The binder covered a stretch of side-by-side beta strands on the right handed beta helix domain-containing protein from Bartonella bovis. Methionine, valine and isoleucine side chains made part of this surface nonpolar, with charged and polar residues around them.

Target sequence: MLIKPSYTNIYNGMTVLGGHVQVEGGSLEFKGKHGVYLSKSRVALKDVKMTYAGNDNDVDFIKVEGGTVMSEGIQINGNSYGQGVKVNGGYVVLIRPSLNKVRTGVTIQNAEVTMISSSINFTGGYGVNLNVGKAILNKVEITHTGNNSADLIKARGKGSKLVF

Starting minibinder, 82 residues: SVLSDKQIKDKLQEAKDLKKAAKNFYKSEGDKGTKALYKEAKKQYKIAKKALKDPDAREAYSKYLAKTGKSWPAFVKALMAQ

The two are predicted to dock like this:
């Protein structure tokens, strides 16, 4: 368990492969490809701040390649770059997340995501992008502030389920 | 410090959504951790539901929640036990 870690000027944040990690409080400023990456792992995040300090559109604050994330009170500041959460397989619960100025809010591929009392401010094409899977969205505020046309919520793919 | 009807209803809905997610985790993973998470989620839902209608239960629930994060440690412990 990590309590109030403070990481500045790092490339990638945290990588979890086949493990269990919990983080409470603290901050993570990264300029590489991932804030938190997990594969076949269980990660719990409470009151963690993540800030992107690079300029690449193709970054993920939280990237899940199979596994489980439970979170409460995450604050993501994208500076108009990256995806707040990208899930390819697995299960994610976000309670009271604040995704501020991300390019894309949440991308879901072959996964299930639950968002409760959420704030998404995005500047790119999608607030929530569901491509095969399930999204449960309860009290989710989605705001677009870019200069482009955008989908607040897009759902597609066989068997996809969007629940409010 | 006793929670209002609105605050209890918000907590009840949060507990209901977590229960749904935990059930799906258990259906998919089927291990001791996801089973324990589902049991804890059901317990938290029942407590919140009782607090909506019972003033004594509401006072007890309000005091429990005021001890910041008591439900979160229980959920994390359940999920990570495996």
């Amino acid at each position: 368990m990590l309590i109030k870690p403070s990481y500045t000027n790092i490339y990638n944040g945290m990588t979890v492969l086949g493990g269990h990690v919990q983080v409470e409080g603290g901050s993570l400023e990264f300029k590489g490809k991932h804030g938190v990456y997990l594969s076949k792992s269980r990660v719990a995040l409470k009151d963690v701040k993540m800030t992107y300090a690079g300029n690449d559109n193709d970054v993920d604050f939280i990237k899940v390649e199979g596994g489980t994330v439970m979170s409460e009170g995450i604050q993501i500041n994208g500076n108009s770059y990256g995806q707040g959460v990208k899930v390819n397989g697995g299960y994610v619960v976000l309670i009271r997340p604040s995704l501020n100025k991300v390019r894309t809010g949440v991308t879901i591929q072959n996964a299930e995501v639950t968002m409760i009392s959420s704030s998404i401010n995005f500047t790119g094409g999608y607030g929530v992008n569901l491509n095969v899977g399930k999204a449960i969205l309860n009290k989710v505020e989605i705001t677009h502030t870019g200069n482009n046309s955008a989908d607040l919520i897009k759902a597609r793919g066989k068997g996809s389920k969007l629940v409010f | 410090s006793v929670l209002s009807d609105k605050q209890i209803k918000d907590k009840l809905q949060e507990a209901k959504d977590l229960k749904k997610a935990a059930k799906n985790f258990y259906k998919s993973e089927g291990d001791k951790g996801t089973k324990a998470l589902y049991k804890e989620a059901k317990k938290q839902y029942k407590i919140a539901k009782k607090a909506l209608k019972d003033p004594d239960a509401r006072e007890a629930y309000s005091k429990y929640l005021a001890k910041t994060g008591k439900s979160w440690p229980a959920f994390v412990k359940a999920l990570m036990a495996q």

At the start, the binder's helix 1 lay across target Tyr91, Thr114 and Ile116, while helix 4 covered target Arg42, Ala44 and Met70. All structures and binding outcomes here were computed rather than measured. Each round made one or two substitutions in the running best, initially the starting design.

## Round 1: D10E/V76T

Relative to the running best, D10E/V76T gave an equivalent predicted binder and was not kept. Binder Asp10 in helix 1 had formed a salt bridge with target Lys139, which Glu10 only grazed. In helix 4, Thr76 retained valine's contact with target Ala44 but lost Gln22. Both substitutions were conservative, which may explain the tolerance.

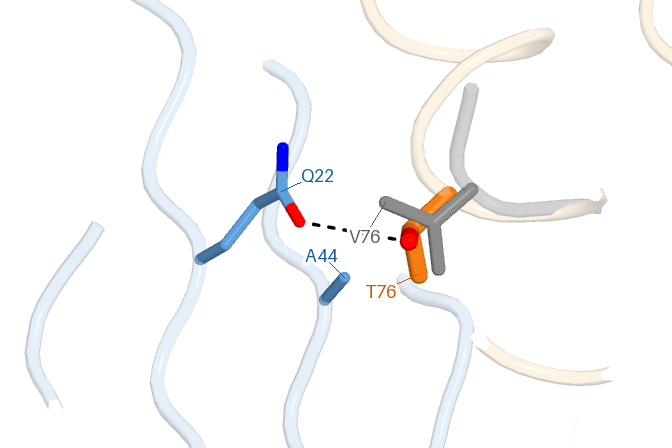
V76T beside target Gln22 and Ala44, with the old side chain gray, the new one orange and target residues blue. Throughout, dashed lines are the polar contacts of just the one model drawn; a bond that most other predictions lack is treated as absent in the text.

## Round 2: A21K

With A21K included, the binder was predicted to underperform the running best. Ala21 in helix 1 had rested against target Thr114, whereas the lysine variant could not be placed reliably. A long, charged side chain probably did not fit where a methyl group had sat, and alanine stayed.

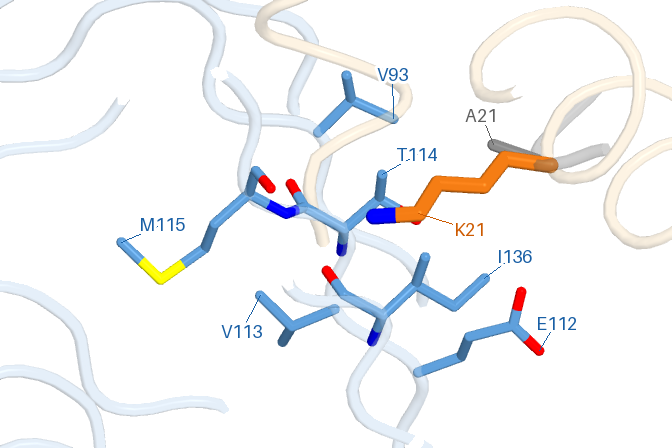
A21K laid onto the earlier design's pose, near target Val93, Glu112, Thr114 and Ile136.

## Round 3: Q13Y

Introduced into the binder, Q13Y left predicted affinity about the same and was set aside. Glutamine and tyrosine at this helix 1 position both merely brushed target Asn138, so the ring apparently found little to cover.

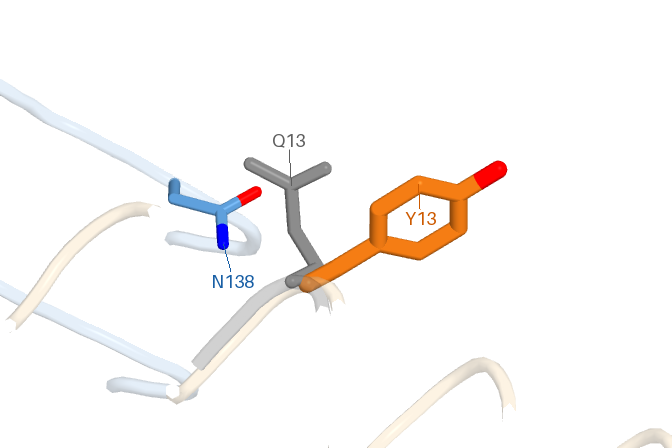
Q13Y near target Asn138.

## Round 4: Q82R

Under Q82R, the modelled interface became neither stronger nor weaker, and glutamine stayed. The binder's terminal Gln82 had only skimmed target His20, and arginine found no lasting partner, suggesting that the chain end contributed little.

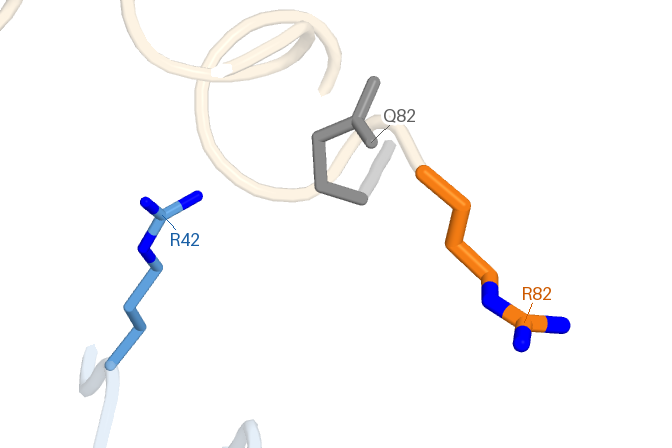
Q82R with target Arg42.

## Round 5: A21L

With A21L, the modelled complex seemed more loosely bound, so the substitution was dropped. Binder Ala21's contact with target Thr114 again gave way to an uncertain binding arrangement. Because leucine is uncharged, size was the likeliest problem shared with lysine.

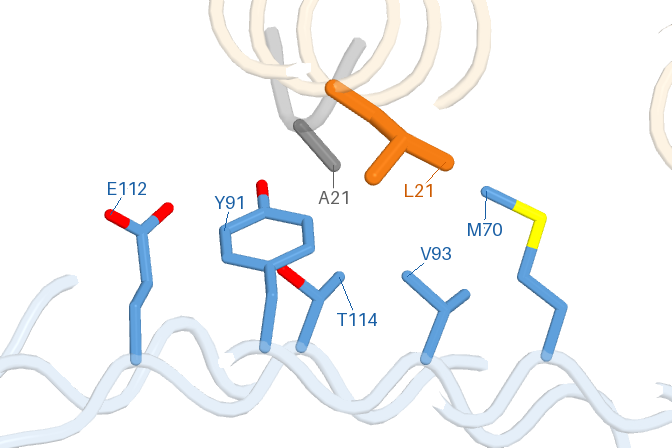
A21L among target Met70, Tyr91, Val93, Glu112 and Thr114.

## Round 6: L37A

The L37A variant's predicted affinity increased, and it became the running best. Shortening this helix 2 side chain removed its contact with target Met70. Elsewhere, binder Asn24 and Met80 gained contacts with target Tyr91 and Gln22, respectively, and binder Lys70 made a backbone hydrogen bond to target Lys46. Target Arg96 lost both an unfavorable approach by binder Lys11 and a salt bridge with binder Glu14. The benefit may have come indirectly, from the interface resettling.

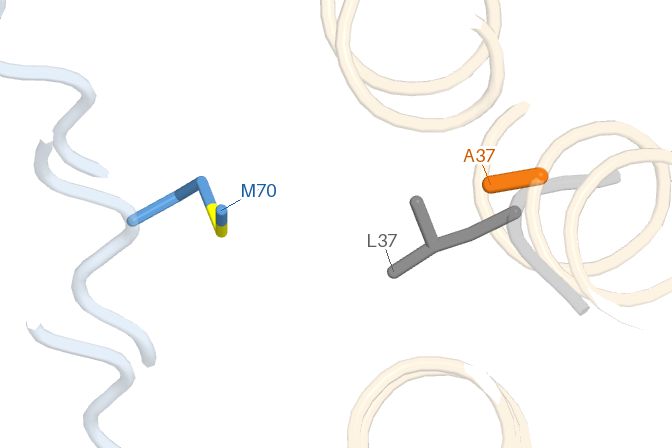
L37A beside target Met70.

## Round 7: D31E

Relative to the running best, D31E made a far poorer predicted binder and was discarded. Asp31, in a binder loop, had formed a salt bridge with target Arg42, but the glutamate variant had no dependable placement. Glutamate keeps the charge and adds one methylene, so reach and geometry probably mattered.

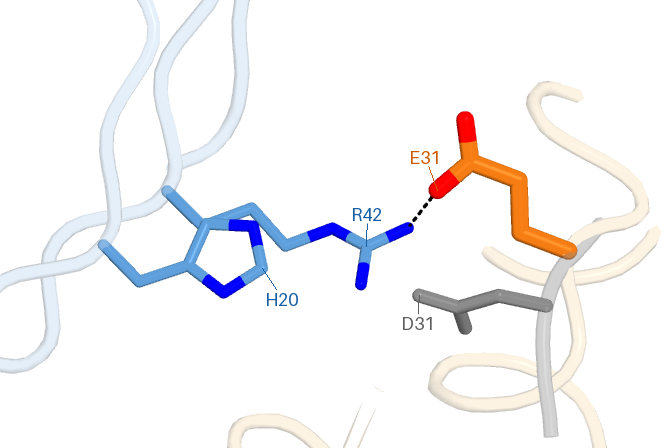
D31E near target His20 and Arg42.

## Round 8: D17I

With D17I included, the binder was predicted to outbind the running best by a wide margin, and the substitution was carried forward. Asp17 in helix 1 had hydrogen-bonded to target Asn138, whereas isoleucine nestled against both Ile116 and Asn138 of the target. Covering a nonpolar side chain without the cost of stripping water from a carboxylate plausibly outweighed the lost bond. Binder Glu14 also regained its salt bridge with target Arg96.

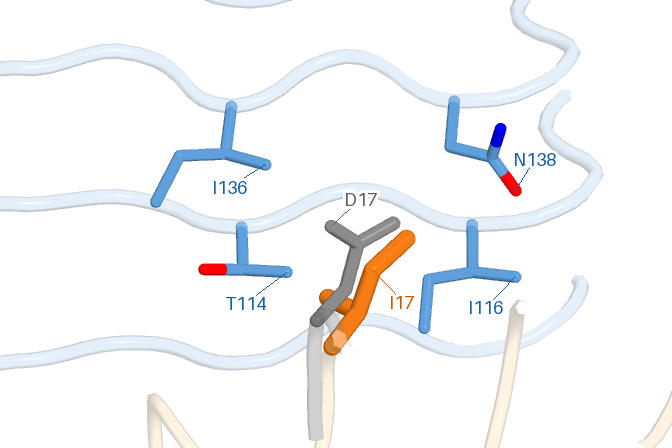
D17I among target Thr114, Ile116, Ile136 and Asn138.

## Round 9: D31Q

Introduced into the binder, D31Q severely compromised predicted affinity, and aspartate stayed. The neutral amide lost the loop's salt bridge with target Arg42 and made no stable contact in its place. Together with D31E, this suggested that the position needed both a negative charge and a short side chain.

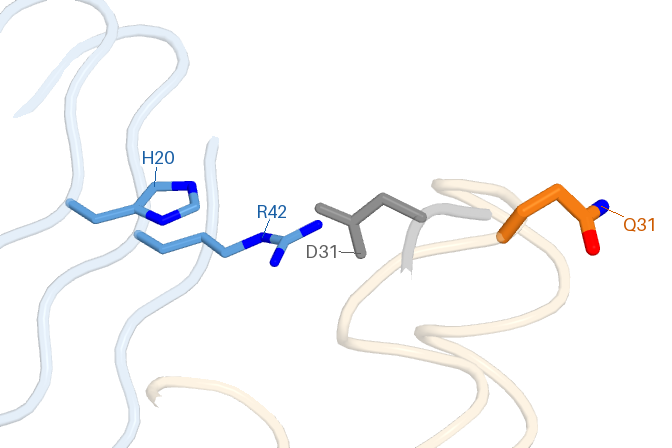
D31Q near target His20 and Arg42.

## Round 10: N24Y/L79D

Under N24Y/L79D, the modelled interface became much weaker, and neither substitution was kept. In helix 1, Tyr24 still touched target Tyr91 but lacked asparagine's hydrogen bond to target Glu112. In helix 4, Asp79 traded leucine's packing and backbone hydrogen bond with target Arg42 for a salt bridge to it and a hydrogen bond to target His20. The new polar contacts apparently did not repay the losses, although neither substitution could be blamed alone.

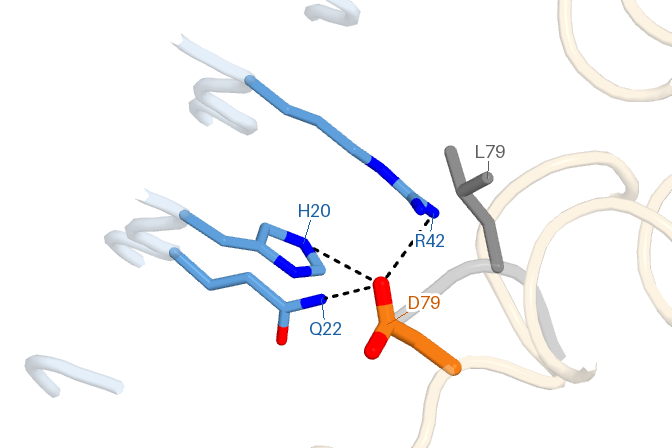
L79D near target His20, Gln22 and Arg42, with the old binder laid onto the new pose.

## Round 11: L18F

With L18F, the modelled complex seemed far more loosely bound, so leucine remained. Leu18 in helix 1 had lain against target Ile95 and Ile116, while phenylalanine touched target Ile95 and Met70. Both side chains are hydrophobic, so the ring's bulk or shape was the likely difficulty.

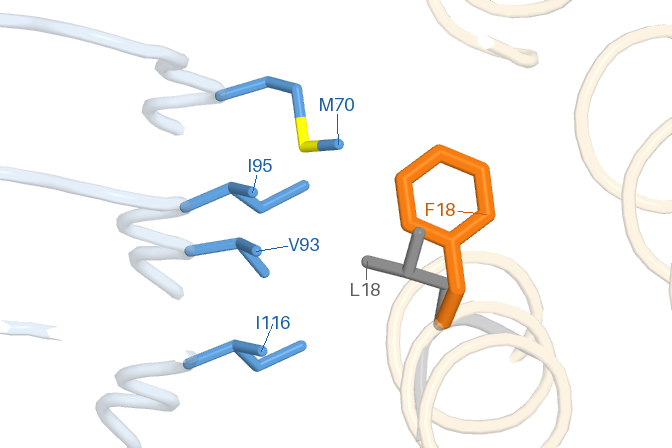
L18F among target Met70, Val93, Ile95 and Ile116.

## Round 12: W72F

The W72F variant's computed affinity increased, making it the running best. Both rings at this helix 4 position contacted target Gln22, Ala44, Leu45 and Lys46, so their partners did not explain the gain. The smaller ring may have let its neighbors settle: binder Gly69 gained a backbone hydrogen bond to target Lys46, and binder Pro73 met target Glu72.

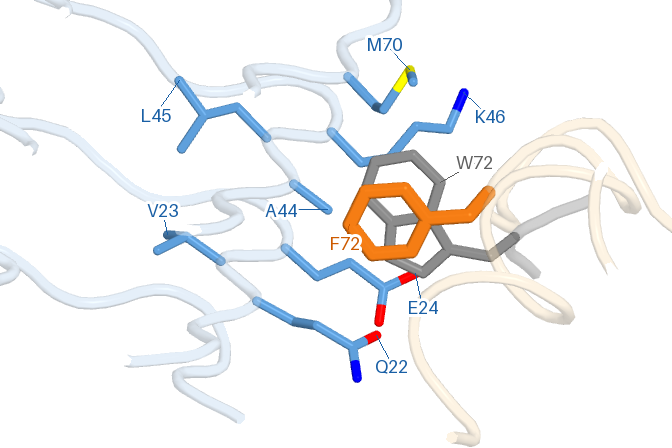
W72F with target Gln22, Ala44, Leu45, Lys46 and their neighbors.

## Round 13: A37L

Relative to the running best, A37L gave a comparable predicted binder, and alanine stayed. Restoring leucine in helix 2 recovered its contact with target Met70, while binder Phe72 gained contact with that methionine and binder Phe25 lost it. Alanine's earlier advantage thus seemed to depend on the surrounding sequence.

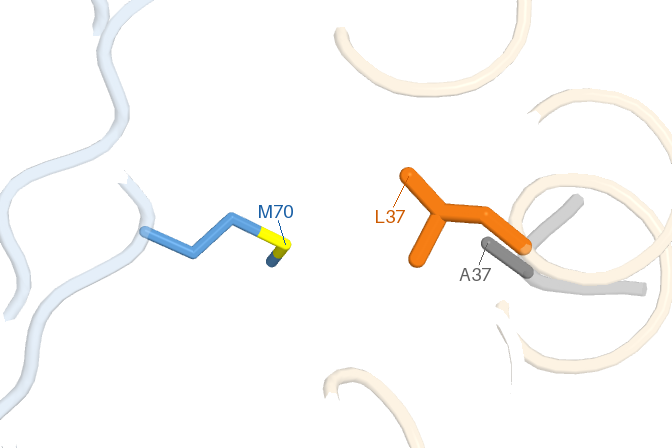
A37L beside target Met70.

## Round 14: D10Y

With D10Y included, the binder was expected to track the running best closely, and the substitution was not adopted. Tyrosine replaced binder Asp10's salt bridge to target Lys139 with hydrogen bonds to target Arg96 and Ser117, plus packing against Ser117 and Lys139. The exchange appeared roughly even.

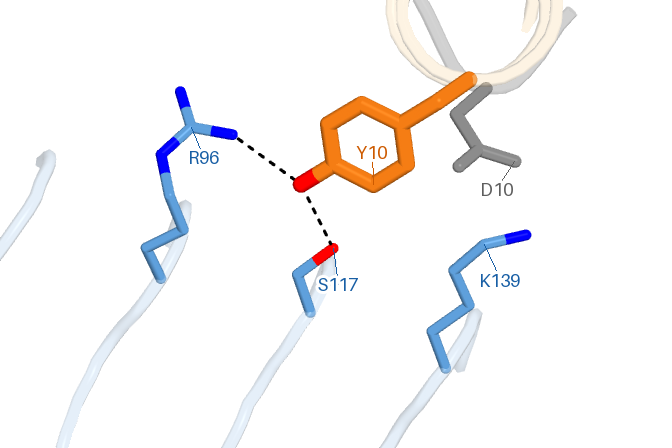
D10Y near target Arg96, Ser117 and Lys139.

## Round 15: F25I/K70S

Introduced together, F25I/K70S improved predicted affinity, and both were carried forward. In helix 1, Ile25 retained phenylalanine's contacts with target Thr68 and Tyr91 but gave up Arg42 and Met70. In a binder loop, Lys70 had hardly reached target Glu24 and Lys46, whereas Ser70 hydrogen-bonded to target Glu72. The more compact hydrophobic side chain or the new bond could have helped, but neither was tested alone.

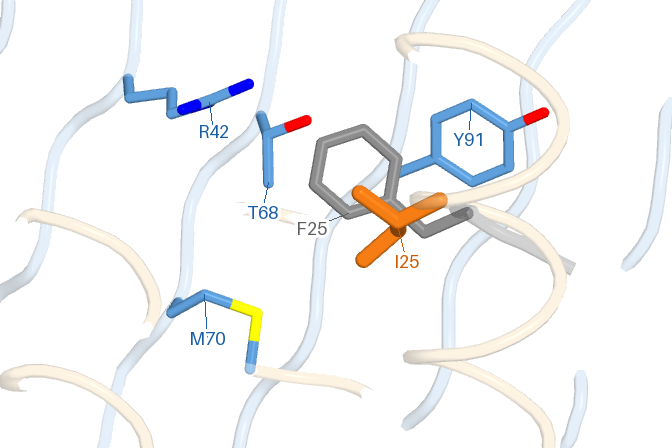
F25I among target Arg42, Thr68, Met70 and Tyr91.

## Round 16: R58K

Under R58K, the interface's predicted strength was essentially unchanged, and arginine stayed. Neither side chain at this helix 3 position engaged the target consistently, and both carried a positive charge.

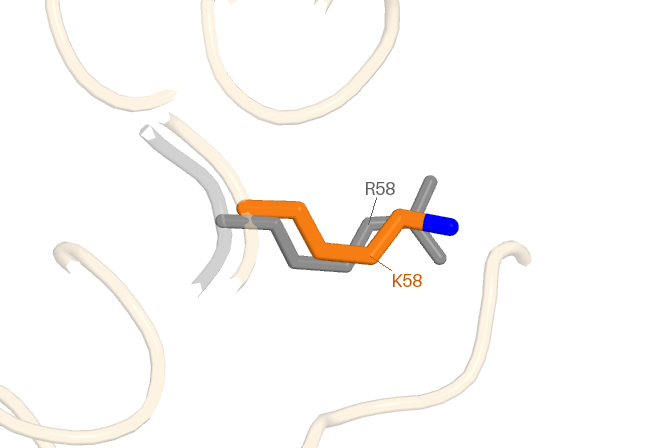
R58K, with no target residue close enough to be drawn.

## Round 17: L79M

With L79M, the modelled complex seemed just as tightly bound, so leucine was retained. Binder Met79 preserved leucine's packing against target Arg42 and Met70 and the backbone hydrogen bond to Arg42. A similarly sized nonpolar side chain appeared to do the same job.

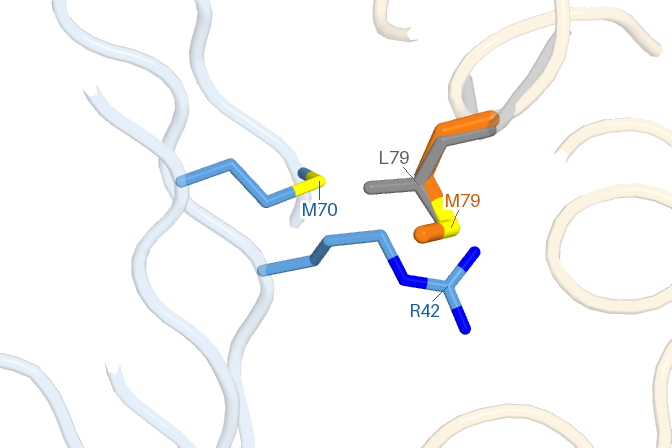
L79M beside target Arg42 and Met70.

## The overall best

The best design came from round 15 and carried D17I/F25I/L37A/K70S/W72F. It was predicted to bind far better than the start, with a confidently modelled interface.

Final sequence: SVLSDKQIKDKLQEAKILKKAAKNIYKSEGDKGTKAAYKEAKKQYKIAKKALKDPDAREAYSKYLAKTGSSFPAFVKALMAQ

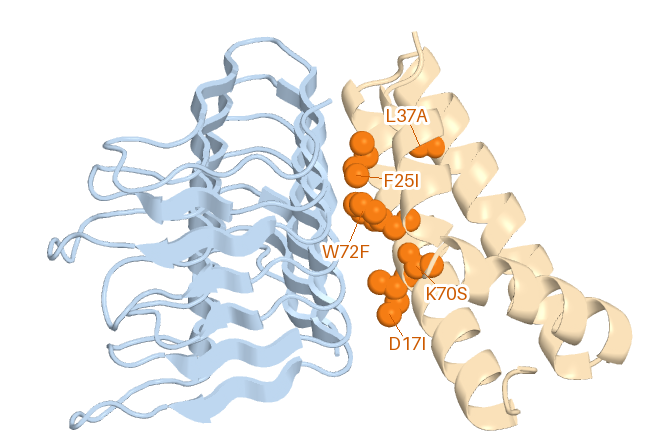
The whole final complex, with the target pale blue, the binder pale orange and side chains that differ from the start as orange spheres.

## What this target wants

Along binder helix 1, the predictions favored isoleucine at 17 against target Ile116 and Asn138, a small residue at 21, and leucine over phenylalanine at 18, although the last two made no steady contact in the final model. Binder Glu14 and Asn24 supplied polar partners for target Arg96 and Glu112. In the following loop, binder Asp31 was strongly preferred opposite target Arg42.

On helix 4, they favored phenylalanine over tryptophan at 72, beside target Lys46 and Met70, and accepted leucine or methionine at 79. Binder Val76 and Met80 added nonpolar cover over target Ala44. Binder Ile25 and Ser70 were favored as a pair, while positions 10, 13, 58 and 82 tolerated what was tried, and alanine at 37 helped in only one background.

The predictions argued against bulk at binder position 21, phenylalanine at 18, lengthening or neutralizing Asp31, and combining Tyr24 with Asp79. Overall, they favored side chains sized to their sites over larger ones that simply offered more surface.